Minibinder design against leucine-rich repeat-containing protein 51

The starting design is a helical minibinder of 63 residues that lays its first two helices against a largely nonpolar patch on leucine-rich repeat-containing protein 51 from Polyphaga. All structures and binding effects described here are predicted by computation, not measured in a laboratory.

Target sequence: MGKSTEFENVDLNSNERICLDTSLPADYSFQRLTALKAMGVEAARGIRIGSVPERGSTKKKLLTRSLWLNNNKLKNIQNLDAIVESVLEVPAQLSWLDFSFNYIKDIDESILKYTNLKIVYFHGNCISKFSEVIKLRKLKHLKTVTFHGNPISNVPLYRVSIMWMLPQEYVLRNNIENVITTNNIFYPVLK

Starting binder sequence: SLLGLFKIYLSYIKSFKDKEKAKEQYEKNYKSAKELKGLAEDKEEAEKAFEYFIENALKILYN

Folding the sequences together gives this model.
Amino acid sequence: MGKSTEFENVDLNSNERICLDTSLPADYSFQRLTALKAMGVEAARGIRIGSVPERGSTKKKLLTRSLWLNNNKLKNIQNLDAIVESVLEVPAQLSWLDFSFNYIKDIDESILKYTNLKIVYFHGNCISKFSEVIKLRKLKHLKTVTFHGNPISNVPLYRVSIMWMLPQEYVLRNNIENVITTNNIFYPVLK
Amino acid sequence: SLLGLFKIYLSYIKSFKDKEKAKEQYEKNYKSAKELKGLAEDKEEAEKAFEYFIENALKILYN
């Protein structure tokens, strides 16, 4: 036993239990963010024990694959790496990214470096052009994406048009929170 | 395929019984079709699909 790690003091299932416990998100929703920036783990919502993901071996970053940035005031997703790299222990494993209920008009290509993304929410934003949506085509593992509550969702047949431009294994979800997506109270709650 | 998508666009326009509503729908679908044509990787296929869309839409609206 040449070294002592937290994994050597637990059975072989401790890593699996740690992975299960990392189901909690790095939650930076409702922070009134106007731009993406590096964040400390202490700024995550649900700071008390059991409501914040476990920290990595350095204790400075979180052992989660989920980053929630919903209900902020973001106009774009530029500088996404600043927050991902500052809060996630393993940025390359980011798999769920929530941008819902912001003011995003453009999908910056910086999101494409996170090739393990499976779920990305954009509902309740200001995306109006198919040329922004098609950028997500390069995310080979993307399974779920949302665009309801954006100007583009008022375009006739937008669902089939987006399905044409995205890989076939994508699942376009509509009305995940149907009541919220269908009325203007939605945007005042974002204040 | 883009041609397959544009056939869906045509079918939707054709579903309108009111000719003026069909014309309004054509204008909306035309705007989307033009944008998607510009985004397609195969430019020749896209141009042919777009020409097919225009030609058949006009037949629906004016024949």

On helix 1, the binder's L2 and L5 rest against the target's W164, while Y9 and Y12 cover L157. Helix 2 runs from the target's P156 to F130, S131 and I134, and the following loop reaches W164 and R137. Residues numbered above 63 always belong to the target. Each step mutates the incumbent, the best design so far, and is compared with it.

Step 1 is Y9→F/E24→K. The binder's Y9 lies against the target's L157 and hydrogen-bonds to S161, while E24 has no lasting target contact. The predicted effect on binding, judged against the incumbent, is a reduction. The variant has no reliable placement on the target. Removing the tyrosine hydroxyl rules out its hydrogen bond, but that cannot be separated from the charge reversal at position 24.

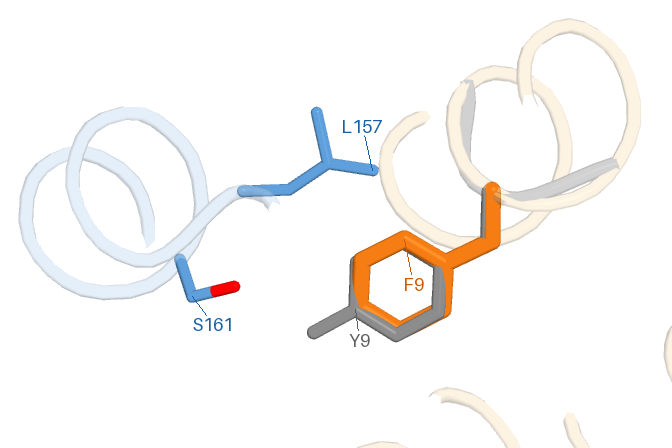
Y9→F overlaid on the earlier pose, with the old side chain in gray, the new one in orange and the target's L157 and S161 in blue. These views use one predicted model apiece and draw its polar contacts as dashes; the description keeps to bonds found in a majority of the models.

Step 2 is S1→F/L5→I. S1 only grazes the target's W164, whereas L5 nestles against V160, S161 and W164. For this variant, we'd expect binding to be far weaker than the incumbent's. No convincing complex emerges. Isoleucine branches closer to the backbone than leucine and may fit this spot poorly, though the bulky new terminal residue could also be responsible.

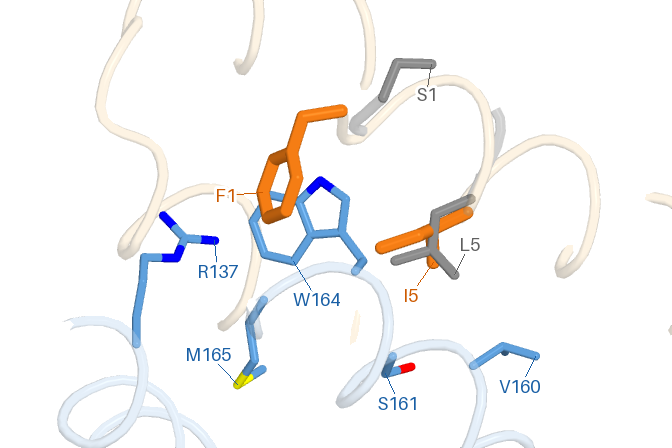
L5→I and S1→F overlaid on the earlier pose, near the target's V160, S161, W164 and M165.

Step 3 is L2→V/Y12→L. L2 leans on the target's W164, and Y12 on L157. The binder bearing both mutations is predicted to underperform the incumbent. Each new residue keeps its predecessor's partner, and the binder's I8 now reaches L157. Both replacements are smaller and may cover less surface, but their separate effects are unknown.

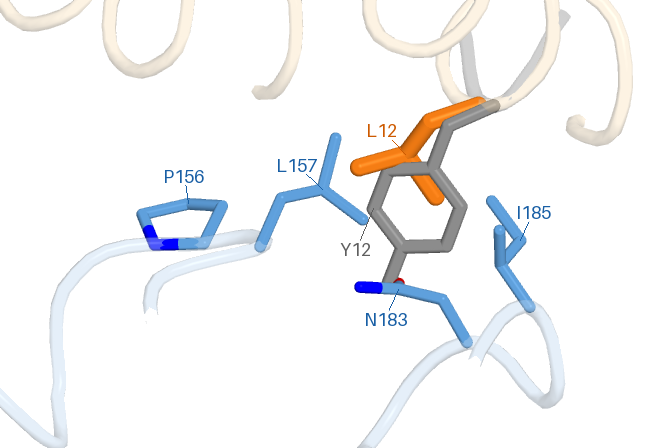
Y12→L with the old binder overlaid on the new pose, beside the target's P156, L157, N183 and I185.

Step 4 is Y9→F/A40→S. Y9 contacts the target's L157 and S161, and A40, in the loop after helix 2, touches W164. The computed effect of the pair is a reduction in binding. The model cannot place this variant with confidence. Serine brings a hydroxyl to a nonpolar contact, which may be costly, but Y9→F is common to this step and step 1 and could also contribute.

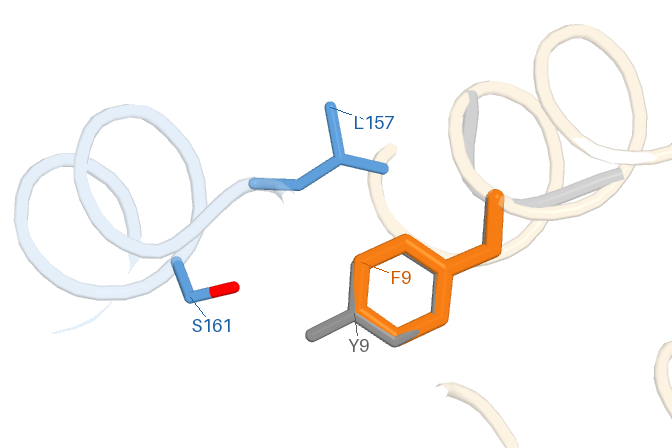
Y9→F overlaid on the earlier pose, next to the target's L157 and S161.

Step 5 is Y9→W/E35→K. Y9 has the same partners as before, while E35 lies against the target's F130 and hydrogen-bonds to the backbone of F130 and S131. We'd expect much weaker binding than the incumbent's. No dependable pose is found. Lysine cannot accept hydrogen bonds from backbone amides as a carboxylate can, and tryptophan may crowd position 9, so either mutation could account for the loss.

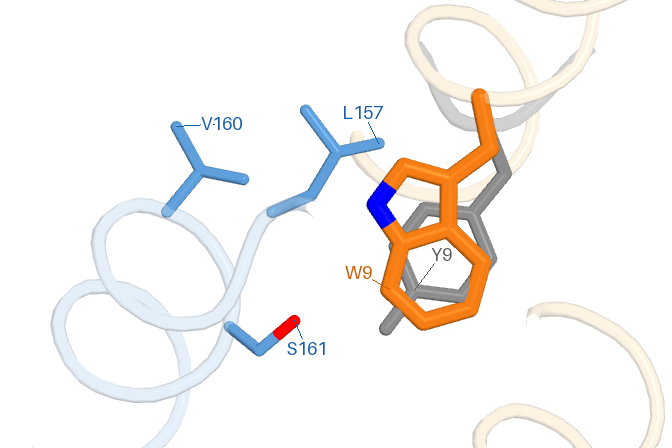
Y9→W overlaid on the earlier pose, among the target's L157, V160 and S161.

Step 6 is N29→G. The binder's N29, in helix 2, only brushes the target's P156 and L157. The binder bearing glycine is predicted to fall far short of the incumbent. Its position on the target is uncertain. So light a contact hardly explains so large a drop, but glycine tends to destabilize helices and may loosen one that carries much of the interface.

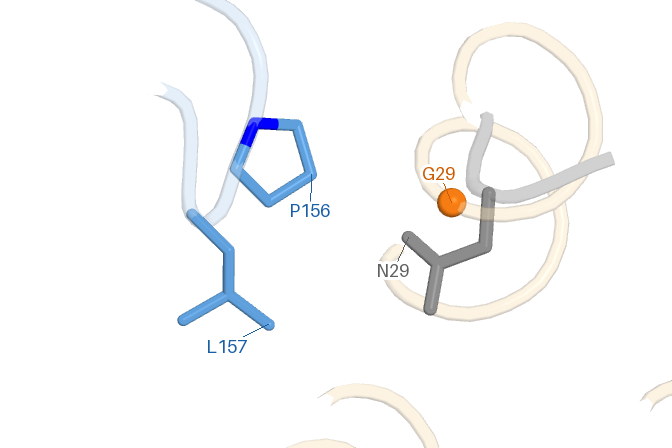
N29→G near the target's P156 and L157.

Step 7 is Y9→F/N29→L. Y9 meets the target's L157 and S161, and N29 sits at the fringe of P156 and L157. The predicted effect on binding is a large improvement, and this variant becomes the incumbent. F9 stays on L157 without the hydrogen bond, and L29 settles against P156. The binder's Y12 also reaches P156, while Q25 leaves it. A more continuous nonpolar cover over this target loop probably outweighs the lost bond. Since Y9→F appeared in two losing pairs, N29→L is the tempting explanation, but neither mutation is tested alone and both are carried forward.

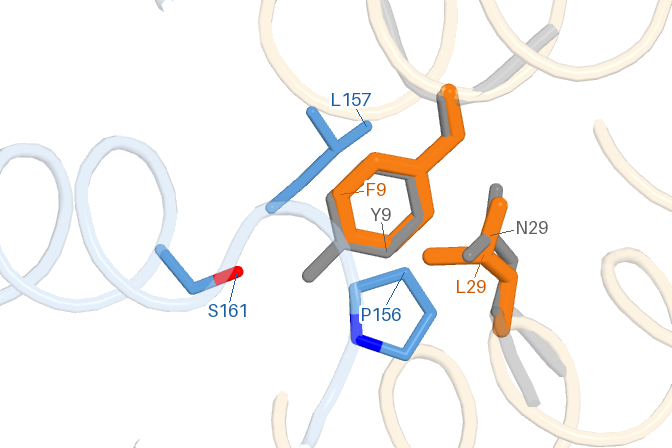
Y9→F and N29→L with the old binder overlaid on the new pose, around the target's P156, L157 and S161.

Step 8 is S32→N. S32, in helix 2, makes only glancing contact with the target's F130 and V155. For this variant, we'd expect weaker binding than the incumbent's. N32 presses more closely on both residues but finds no hydrogen bond to the target. Confining a polar amide between nonpolar side chains probably costs more than the closer contact returns.

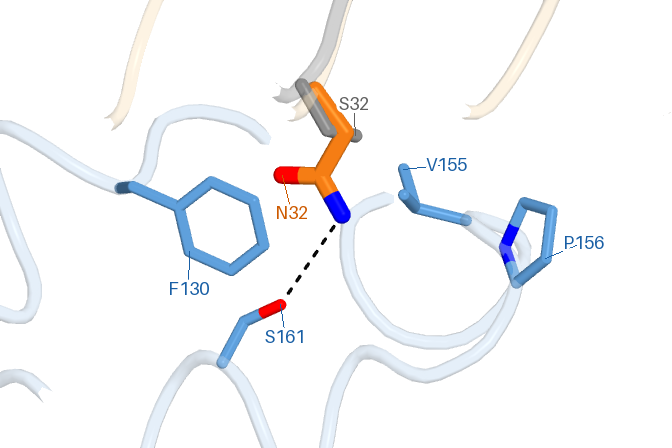
S32→N near the target's F130, V155, P156 and S161.

Step 9 is L36→Y. L36 sits against the target's aromatic F130 and W164. The binder bearing tyrosine underperforms the incumbent in the prediction. Y36 keeps both partners, extends to S161 and M165, and hydrogen-bonds to S161, but the binder's E35 loses its bond to the S131 backbone. The larger ring may nudge helix 2 out of its preferred seat.

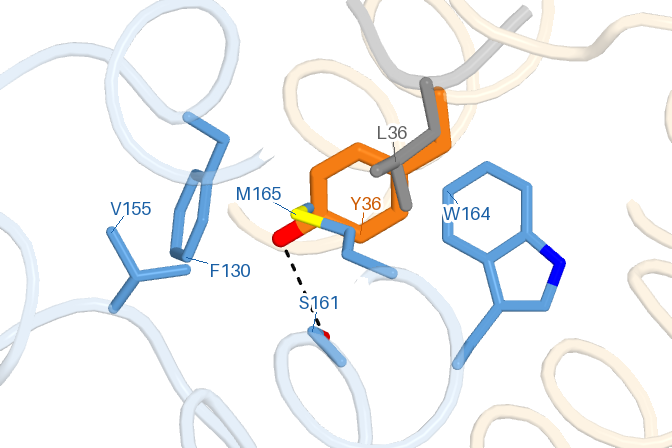
L36→Y among the target's F130, S161, W164 and M165.

Step 10 is L36→D, again replacing the leucine that spans the target's F130 and W164. The modelled effect on binding is a large reduction. The complex has no trustworthy arrangement. Aspartate is short and charged, so it would probably give up the nonpolar packing and pay to shed its water as well.

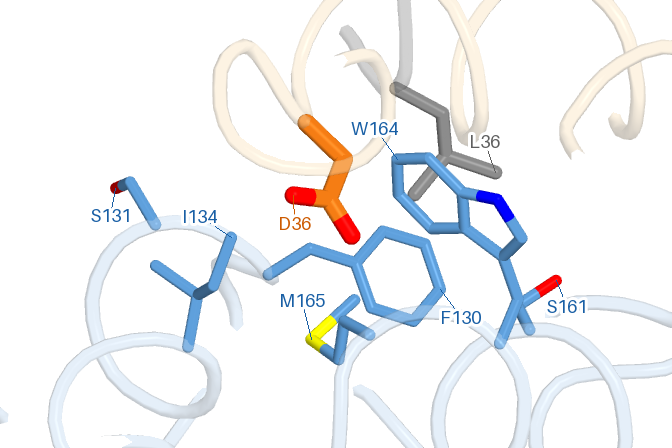
L36→D overlaid on the earlier pose, among the target's F130, S161, W164 and M165.

Step 11 is L5→S. L5 fits against the target's V160, S161 and W164. We'd expect this variant to bind more weakly than the incumbent. S5 only skims V160 and W164. The binder's I8 and F9 pick up V160 and L36 picks up S161, while the salt bridge from E41 to the target's R137 disappears. The neighbors apparently cannot make up for the missing leucine, and this lone mutation gives direct evidence that position 5 matters.

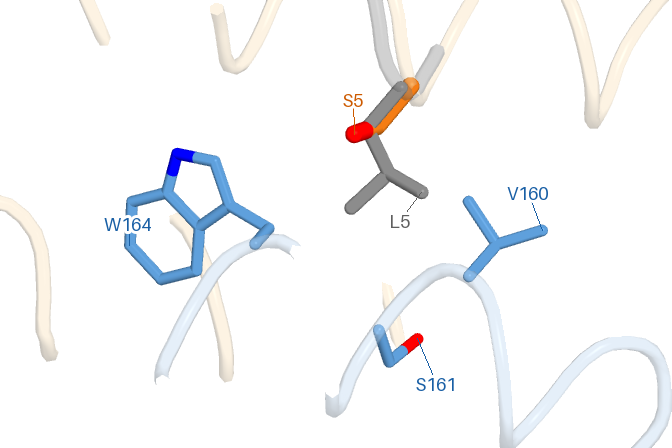
L5→S facing the target's V160, S161 and W164.

Step 12 is S1→L/L29→F. S1 is at the edge of the target's W164, and L29 rests on P156. The binder bearing this pair is predicted to perform far below the incumbent. L1 remains marginal and F29 still meets P156. The binder's F9 and Q25 gain contact with P156 as Y12 loses it, and S32 moves against F130. The reshuffling suggests that phenylalanine is too bulky at position 29, although S1→L may share the blame.

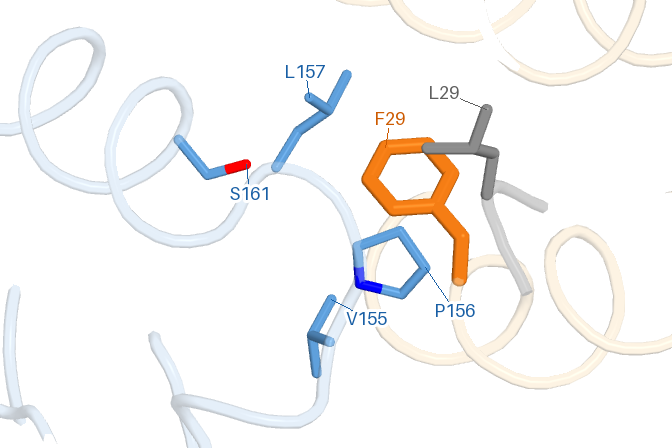
L29→F near the target's V155, P156, L157 and S161.

Step 13 is L2→Y/L36→M. Both leucines touch the target's W164, and L36 also touches F130. Judged against the incumbent, the predicted effect is a reduction in binding. The new residues keep those contacts, and M36 adds S161 and M165. The binder's S1 backbone hydrogen-bonds to W164 and I8 reaches V160, but L5 lets go of V160 and S161, and A40 leaves W164. The longer side chains may displace well-fitted neighbors, though neither can be singled out.

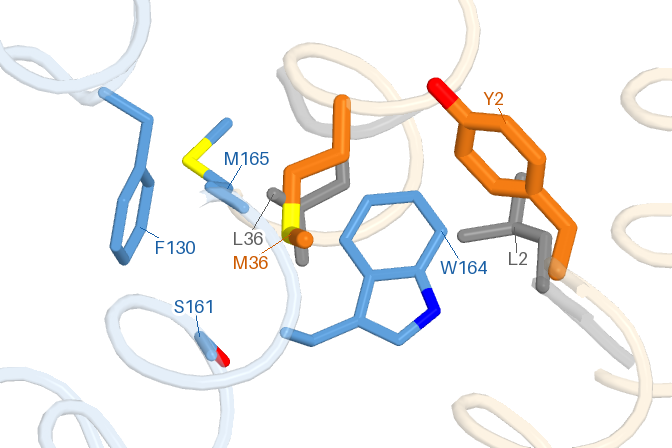
L36→M and L2→Y around the target's F130, S161, W164 and M165.

Step 14 is E41→L. The binder's loop residue E41 forms a salt bridge with the target's R137. For this variant, we'd expect binding on par with the incumbent's, so E41 stays. L41 makes no persistent target contact. The bridge seems to contribute little, as is common for charge pairs that water can reach.

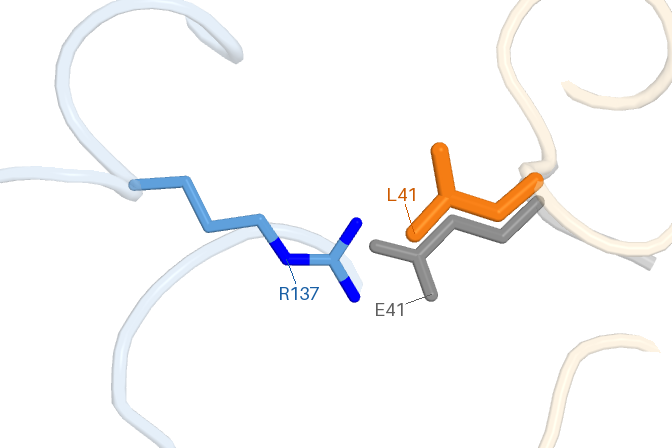
E41→L near the target's R137.

Step 15 is S1→W, at the terminal serine that just grazes the target's W164. The binder bearing tryptophan is predicted to underperform the incumbent. W1 and the binder's I8 now lie against W164, but L2, L36 and A40 all lose it. The new ring seems to compete for a surface that was already well covered.

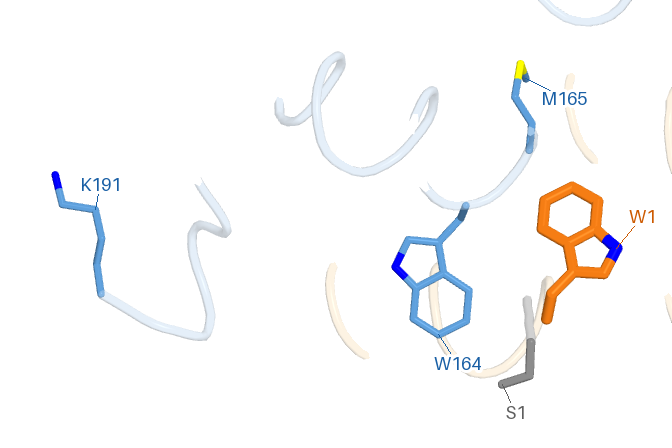
S1→W near the target's W164, M165 and K191.

Step 16 is K28→L. K28, in helix 2, lies alongside the target's P156. The computed effect on binding is neutral, and the incumbent stands. L28 makes the same contact. The hydrocarbon stretch of lysine probably supplies all the nonpolar surface this spot can use.

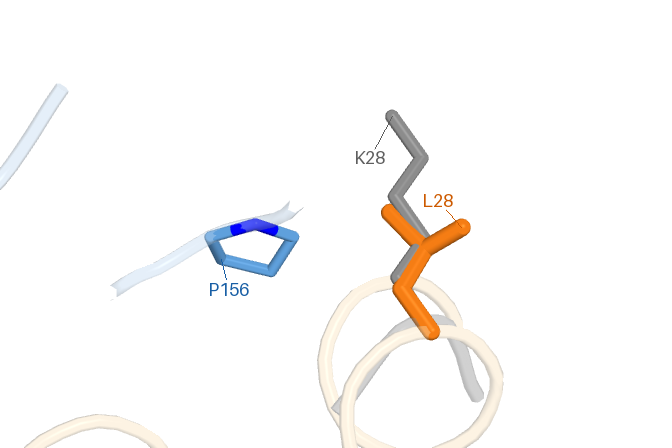
K28→L beside the target's P156.

Step 17 is I54→K. I54 is in the binder's helix 3 and has no sustained contact with the target. We'd expect this variant to bind more strongly than the incumbent, and it takes over that role. K54 does not engage the target either, so the contacts do not explain the gain. Lysine might suit the binder's own fold or surface better, but that is conjecture.

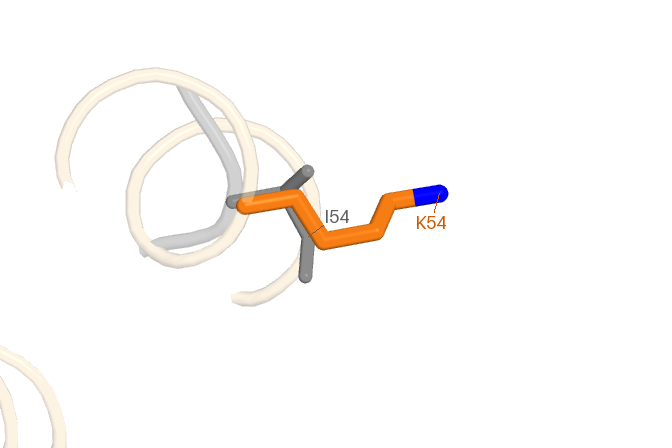
I54→K, with no target residue close enough to be drawn.

Step 18 is L5→V/F9→R. L5 contacts the target's V160, S161 and W164, and F9 rests on L157. The binder bearing these mutations is predicted to fare far worse than the incumbent. V5 keeps V160 and W164 but loses S161, which the binder's L36 now touches. R9 lies along L157 and restores a hydrogen bond to S161. That bond evidently does not rescue the pair, and both the shorter side chain at position 5 and a charge beside L157 are plausible liabilities.

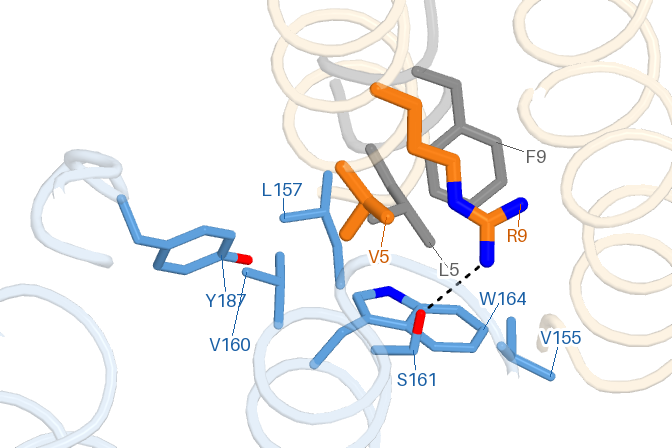
L5→V and F9→R among the target's L157, V160, S161 and W164.

The best design overall is the one from step 17, carrying Y9→F/N29→L/I54→K. It is predicted to bind far better than the start, and its modelled interface is confident. That model also shows the binder's I8 against the target's P188.

Final binder sequence: SLLGLFKIFLSYIKSFKDKEKAKEQYEKLYKSAKELKGLAEDKEEAEKAFEYFKENALKILYN

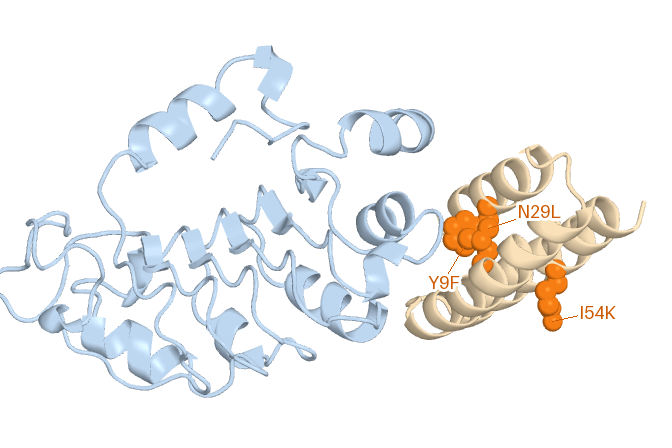
The whole final complex, with the target in pale blue, the binder in pale orange and the side chains that differ from the start as orange spheres.

For this target, the predictions favor closely fitted nonpolar side chains over added bulk or extra hydrogen bonds. Binder leucines at 5 and 36 have the clearest support, covering the target's V160, S161, W164 and F130, with L2 and A40 completing the rim around W164. Over the target's P156 and L157, the favored arrangement is F9 together with L29, flanked by Y12. At the other end, E35 bonds to the backbone of the target's F130 and S131, and L39 covers those residues and I134. Both are reasonable to keep, though E35 was changed only in a pair and L39 never.

The predictions favor leaving serine at binder positions 1 and 32, and lysine at 54 away from the interface. Position 28 accepts lysine or leucine, and the salt bridge from position 41 appears dispensable. They argue against serine at 5, aspartate or tyrosine at 36, glycine and possibly a large ring at 29, and any new contact with the target's W164 that pushes existing ones aside.